User: How does a binder grip an exposed strand edge, where backbone groups need hydrogen bonds and the nearby side chains mix greasy surface with charge? The target is the bacterial UPF0102 protein SMC1_02305.

Target sequence: MRSCRLGGQHNRALGNAGEELAVRWLTDHGFRVVARNLRTSYGELDVVAEKNGHVHVVEVKTRSGIGYGSPLEAIDHRKQEHLRRSTMAALAAGVPGLTRPTRGIHIDAMSILMSDGAAPCIEFLEDVLA

Starting minibinder sequence: GRLVTLSLLDEDGEIIVSLRFRIPEYVHSLLMSSEYDPELRRQVNELMERIQREALEIIEENPDISRDELREIIRRKFIEGMEEIRRSRQ

Expert: The binder lays its first strand along that edge, pairing with the backbone of target Pro120, Ile122, Phe124 and Glu126, while two helices cover the neighboring surface. All structures and binding effects here are computed predictions, not laboratory measurements. Each mutant is compared with the baseline, the best design so far.

User: Binder Leu31, in the first helix, rests against target Glu123 and Leu125. What does Leu31Phe do?

Expert: Predicted affinity falls, so leucine stays. The ring meets the same two residues, and binder His28 and Met48 gain contacts, which leaves the loss unexplained. A rigid aromatic group may fit this space less comfortably.

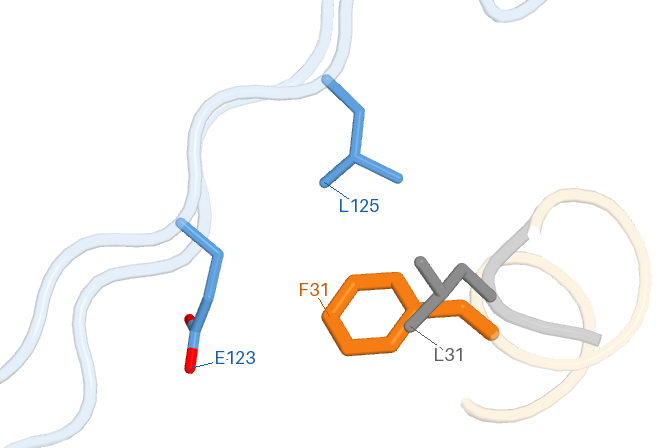
Leu31Phe beside target Glu123 and Leu125, with the old side chain gray, the new one orange and target residues blue. Only one of the repeated predictions is pictured each time, with dashes for its possible hydrogen bonds; the description keeps to bonds found in a majority of the models.

User: Farther along that helix, binder Tyr36 touches target Ile75. How about Tyr36Leu?

Expert: Computed binding is about the same, and the baseline stands. Leucine reaches target Ile75 and Asp76, suggesting that an aliphatic side chain can substitute for the ring.

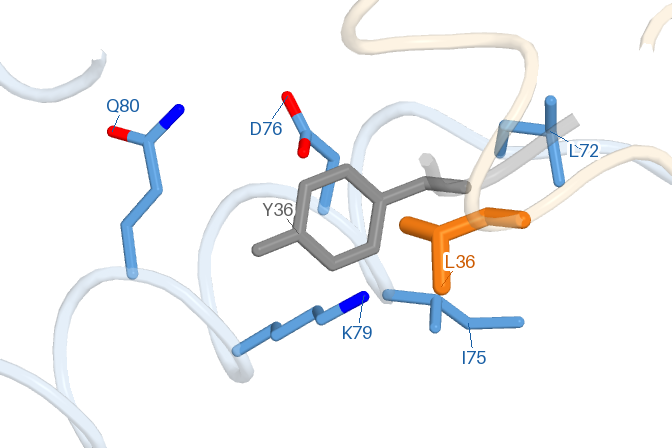
Tyr36Leu with target Leu72, Ile75, Asp76, Lys79 and Gln80.

User: His28Tyr changes a first-helix residue that lies against target Leu125. What happens?

Expert: Predicted affinity holds steady, and histidine is retained. Tyrosine only grazes target Glu126, Asp127 and Val128. Binder Glu35 gains contact with target Lys61 while binder Leu3 loses its backbone hydrogen bond to target Glu126, changes that may offset each other.

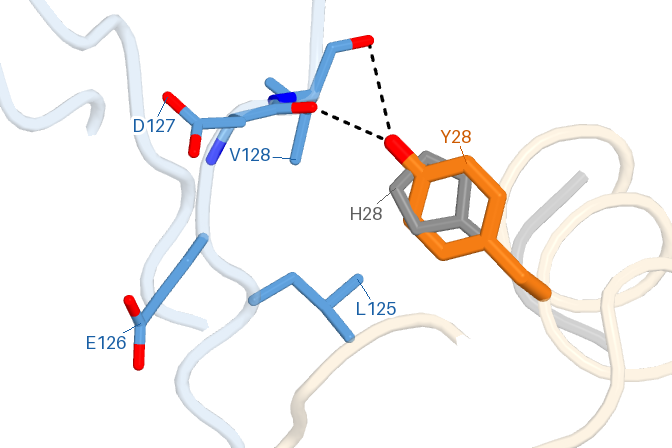
His28Tyr near target Leu125, Glu126, Asp127 and Val128.

User: In the loop after the first strand, binder Glu11 just brushes target Ala119. What about Glu11Ile?

Expert: Predicted affinity rises, and this mutant becomes the baseline. Isoleucine settles against target Ala118, and binder Tyr36 gains contact with target Ala74. A hydrocarbon side chain probably suits the target's alanine-bearing loop better than a carboxylate, which prefers water.

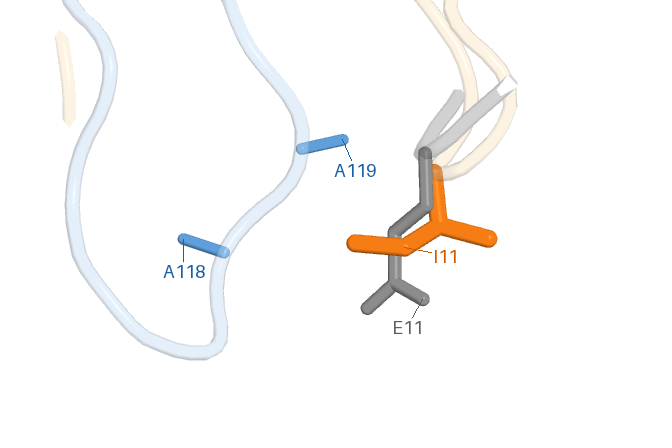
Glu11Ile beside target Ala118 and Ala119.

User: Binder Leu9, on the first strand, contacts target Leu21, Pro120 and Ile122, and pairs with the backbone of that proline. How does Leu9Val fare?

Expert: Computed binding goes down sharply, so leucine remains. The mutant cannot be placed reliably on the target. Valine is shorter and branches closer to the backbone, so it may fail to reach across this nonpolar patch.

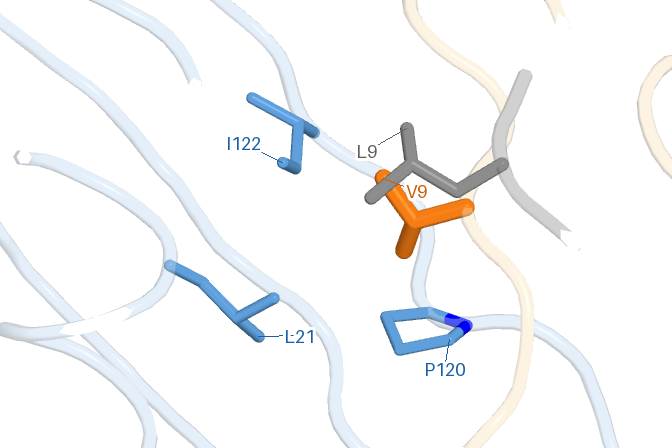
Leu9Val with target Leu21, Pro120 and Ile122.

User: And the same replacement earlier in the strand, Leu3Val? That leucine touches target Glu126 and pairs with its backbone.

Expert: There is little change in predicted affinity, and the baseline stays. Valine preserves both interactions, though binder Tyr36 loses contact with target Ala74. This position likely contributes mainly through its backbone.

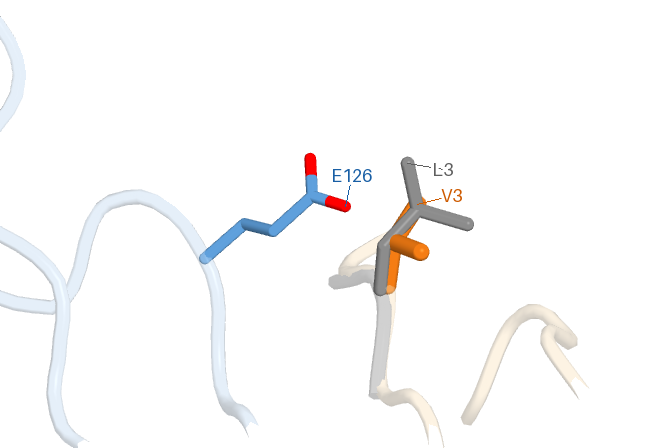
Leu3Val next to target Glu126.

User: Binder Asp10, in the loop, has only glancing contact with target Ala119 and Pro120. What follows from Asp10Pro?

Expert: Predicted affinity falls steeply, and aspartate is kept. Proline skims target Ala119, while neighboring binder Leu9 loses contact with target Leu21 and Pro120, along with its backbone hydrogen bond. Proline's constrained backbone probably distorts the end of the strand.

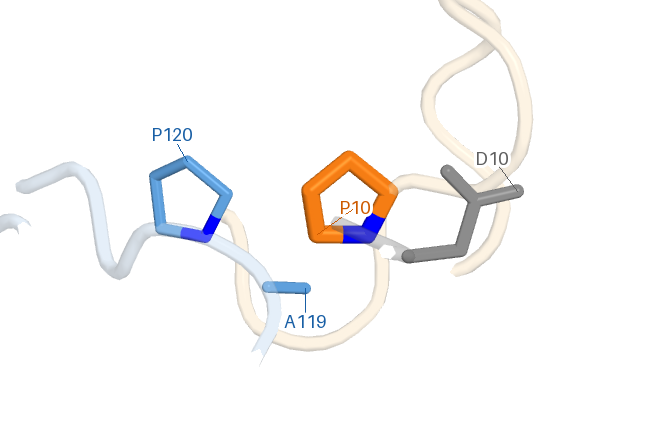
Asp10Pro beside target Ala119 and Pro120.

User: What if that lightly contacting aspartate becomes isoleucine, Asp10Ile?

Expert: Computed binding again goes down a long way, and the replacement is dropped. No dependable bound arrangement emerges. Aspartate often stabilizes turns, a role that a branched hydrophobic residue may be unable to fill.

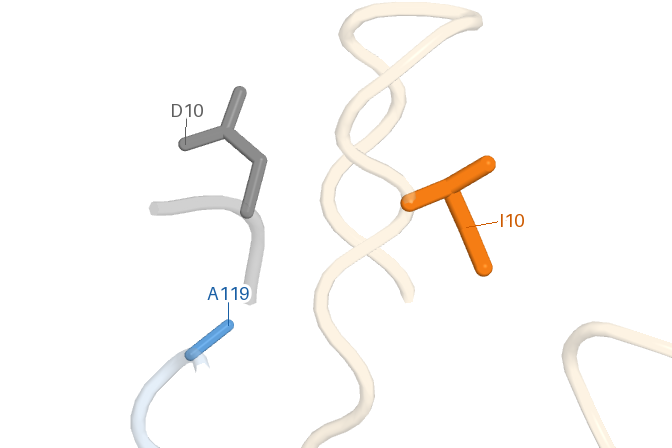
Asp10Ile laid onto the baseline's pose, with target Ala119.

User: On the first strand, binder Ser7 hydrogen-bonds to target Trp25 and pairs with the backbone of target Ile122. What does Ser7Lys do?

Expert: It brings a large fall in predicted affinity, so serine stays. The mutant's placement is uncertain, but a long, charged side chain plausibly crowds a site that accommodates a small hydroxyl group.

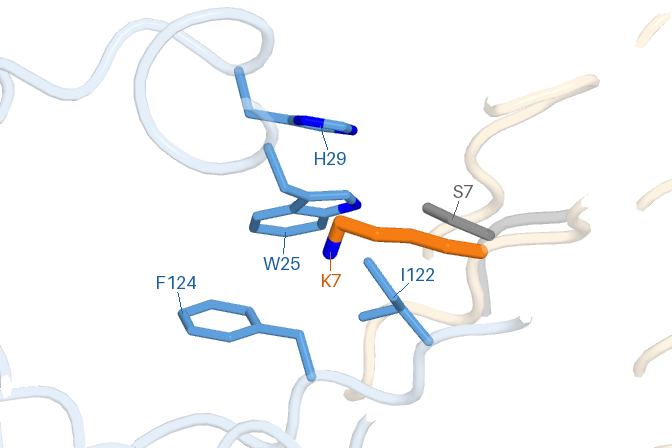
Ser7Lys overlaid on the baseline's pose, with target Trp25, His29, Ile122 and Phe124.

User: In the current baseline, binder Tyr36 contacts target Ala74, Ile75 and Asp76, with hydrogen bonds to the target's Ile75 backbone and Gln80. What about Tyr36Val?

Expert: Computed binding hardly moves, and tyrosine remains. Valine keeps only the contact with target Ala74, while binder Met32 picks up target Ile75. The tyrosine's hydrogen bonds may add little, perhaps because water can supply them too.

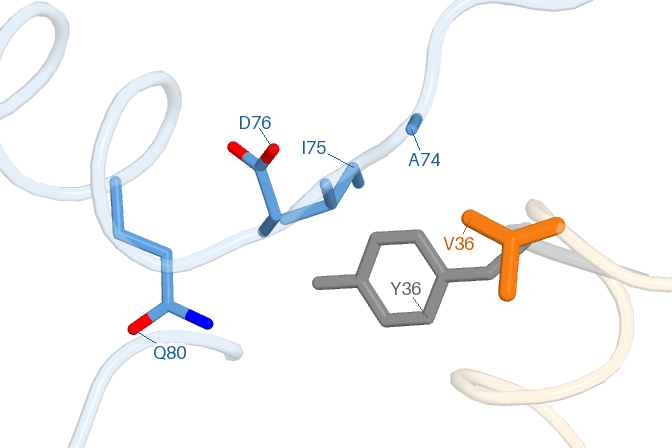
Tyr36Val with target Ala74, Ile75, Asp76 and Gln80.

User: Back at binder Asp10, on the fringe of target Ala119 and Pro120, how does Asp10Phe do?

Expert: Predicted affinity falls far below the baseline, which is kept. There is no trustworthy model of the complex. With proline, isoleucine and phenylalanine all costly, aspartate seems to matter for the loop's shape or solvation despite its scant contact with the target.

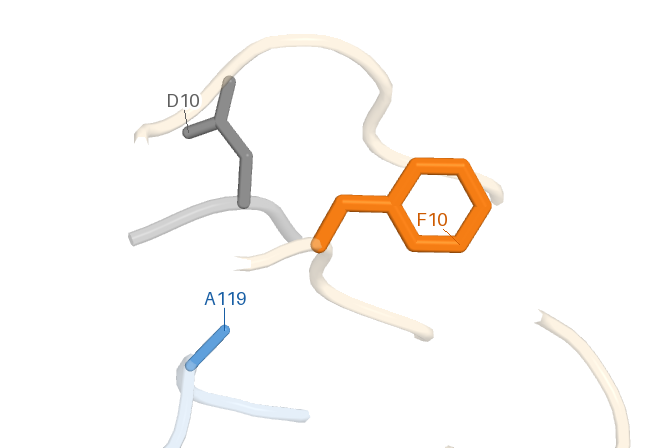
Asp10Phe placed on the baseline's pose, near target Ala119.

User: In the second helix, binder Glu49 leans on target Leu113 and hydrogen-bonds to target Ser115. What comes of Glu49Asn?

Expert: Predicted affinity is essentially unchanged, as is the baseline. The shorter asparagine scarcely reaches either residue, and binder Tyr36 loses target Ala74. The glutamate's contacts therefore appear dispensable.

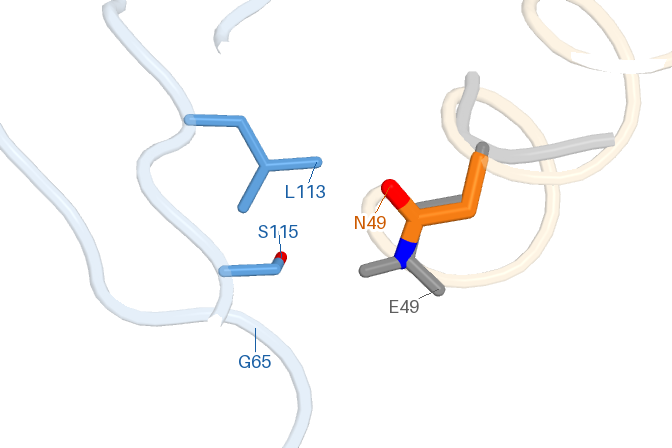
Glu49Asn with target Gly65, Leu113 and Ser115.

User: Tyr36Ile replaces the tyrosine that spans target Ala74 to Asp76 and bonds to target Gln80. What is the result?

Expert: Computed binding stays level, so the replacement is not adopted. Isoleucine contacts just target Ala74. Leucine, valine and isoleucine each roughly match tyrosine, which points to a tolerant position.

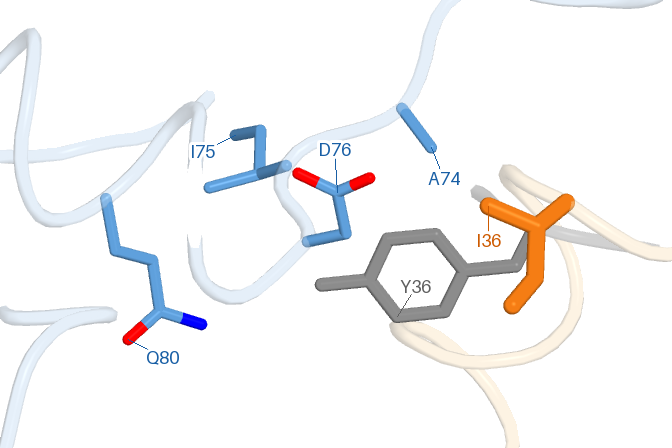
Tyr36Ile beside target Ala74, Ile75, Asp76 and Gln80.

User: The backbone of binder Gly13, in the loop, hydrogen-bonds to target Arg24. What does Gly13Asp do?

Expert: Computed binding goes down heavily, and glycine stays. Aspartate could in principle pair with arginine, but no reliable binding geometry is found. Glycine can adopt backbone angles that strain other residues, and this turn may depend on them.

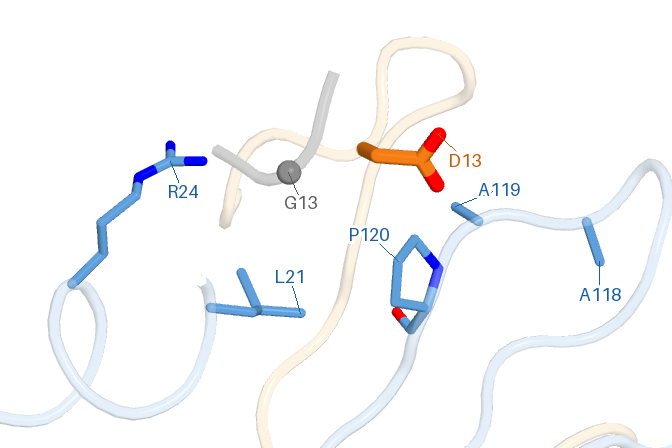
Gly13Asp laid onto the baseline's pose, with target Leu21, Arg24, Ala118, Ala119 and Pro120.

User: Binder Glu35, in the first helix, forms a salt bridge with target Arg63 and touches target Ile75. How about Glu35Asp?

Expert: Computed binding goes up, and Asp35 joins Ile11 in the baseline. Aspartate lies against target Lys61 and forms salt bridges with both it and target Arg63, although binder His28 loses target Leu125. The shorter side chain probably positions the same charge better for this basic pair.

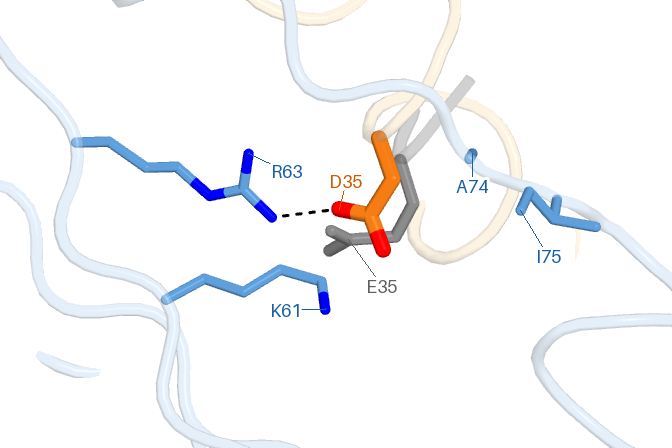
Glu35Asp with target Lys61, Arg63, Ala74 and Ile75.

User: In the second helix, binder Gln52 hydrogen-bonds to the backbone of target Ala119 and Pro120. What happens with Gln52Leu?

Expert: Predicted affinity rises, and the replacement is carried forward. Leucine gives up those bonds and nestles against target Cys121. Elsewhere, binder Leu8 gains target Ala119, and binder His28 and Met32 gain target Leu125. Binder Ile15 and Ser18 lose packing against target Trp25 and His29 respectively, and binder Glu49 loses its bond to target Ser115. Burying nonpolar surface plausibly outweighs the lost polar interactions, though so many shifts make the cause hard to locate.

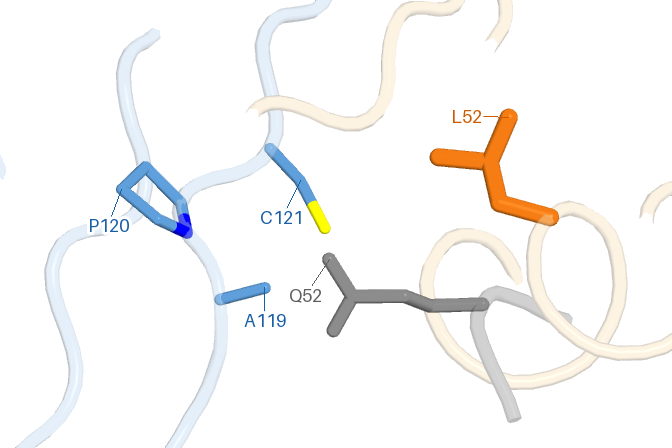
Gln52Leu beside target Ala119, Pro120 and Cys121.

User: Binder Asn45, in the same helix, sits against target Leu113. What does Asn45Glu give?

Expert: No real change in computed binding, so asparagine stays. Glutamate keeps that contact and adds a salt bridge to target Arg63. The cost of stripping water from the charges may cancel their attraction.

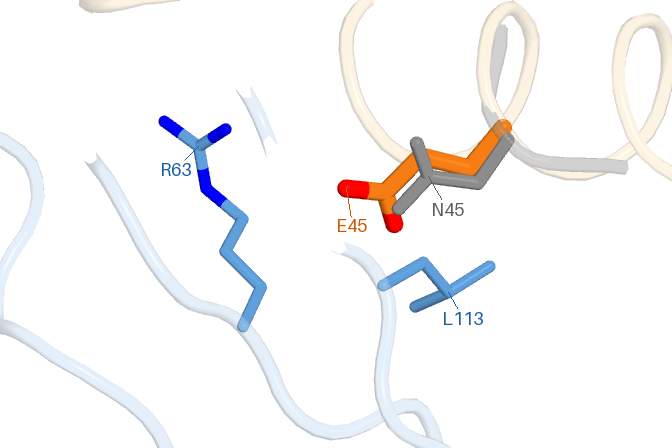
Asn45Glu with target Arg63 and Leu113.

User: Nearby, binder Met48 contacts target Cys121 and Glu123. How does Met48Ile compare?

Expert: Predicted affinity remains about where it is, and methionine is kept. Isoleucine holds target Glu123 and trades target Cys121 for Leu113. Binder Glu49 leaves target Leu113 and regains its bond to target Ser115, while binder Leu8 loses target Ala119. This looks like an even exchange of contacts.

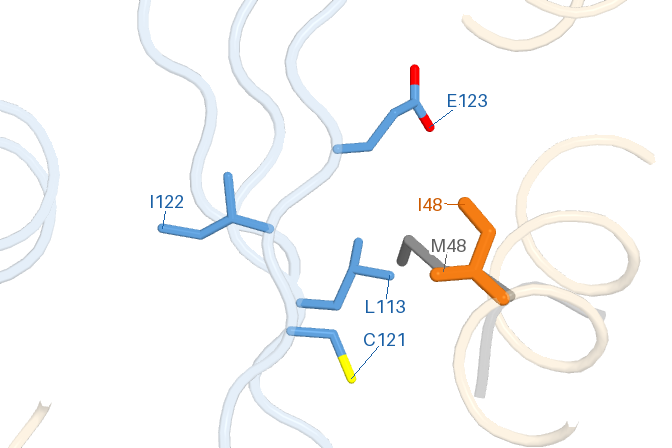
Met48Ile with target Leu113, Cys121, Ile122 and Glu123.

User: Which design comes out best overall?

Expert: The one combining Glu11Ile, Glu35Asp and Gln52Leu. Its predicted affinity is far above that of the starting design, and its interface is modelled with confidence.

Final sequence: GRLVTLSLLDIDGEIIVSLRFRIPEYVHSLLMSSDYDPELRRQVNELMERILREALEIIEENPDISRDELREIIRRKFIEGMEEIRRSRQ

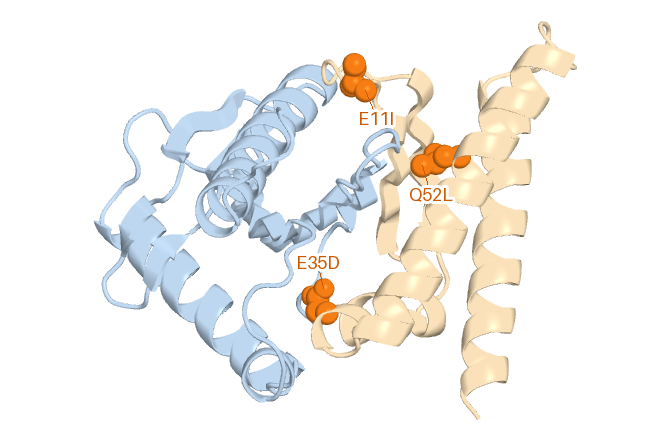
The whole final complex, with the target pale blue, the binder pale orange and the side chains changed by Glu11Ile, Glu35Asp and Gln52Leu as orange spheres.

User: So what does this target want from a binder?

Expert: The predictions favor a strand paired along target Pro120 to Glu126. On that strand, they favor small, polar Ser7 beside target Trp25, and Leu9 with enough reach to cover target Pro120 and Ile122. In the following binder loop, Asp10 and Gly13 are best kept, probably to preserve the turn.

Around this core, they favor aliphatic side chains at binder positions 11 and 52, near target Ala118 and Cys121, and a short acid at position 35, whose salt bridge to target Lys61 persists in the final model. Binder positions 3, 28, 36, 45, 48 and 49 tolerate the replacements tried, without a clear gain.

The predictions argue against lysine at binder position 7, valine at 9, proline or large hydrophobic residues at 10, aspartate at 13 and, less strongly, phenylalanine at 31. They also caution against judging by contacts alone: an added salt bridge can leave computed binding unchanged, while a loop residue that hardly meets the target can be very costly to replace.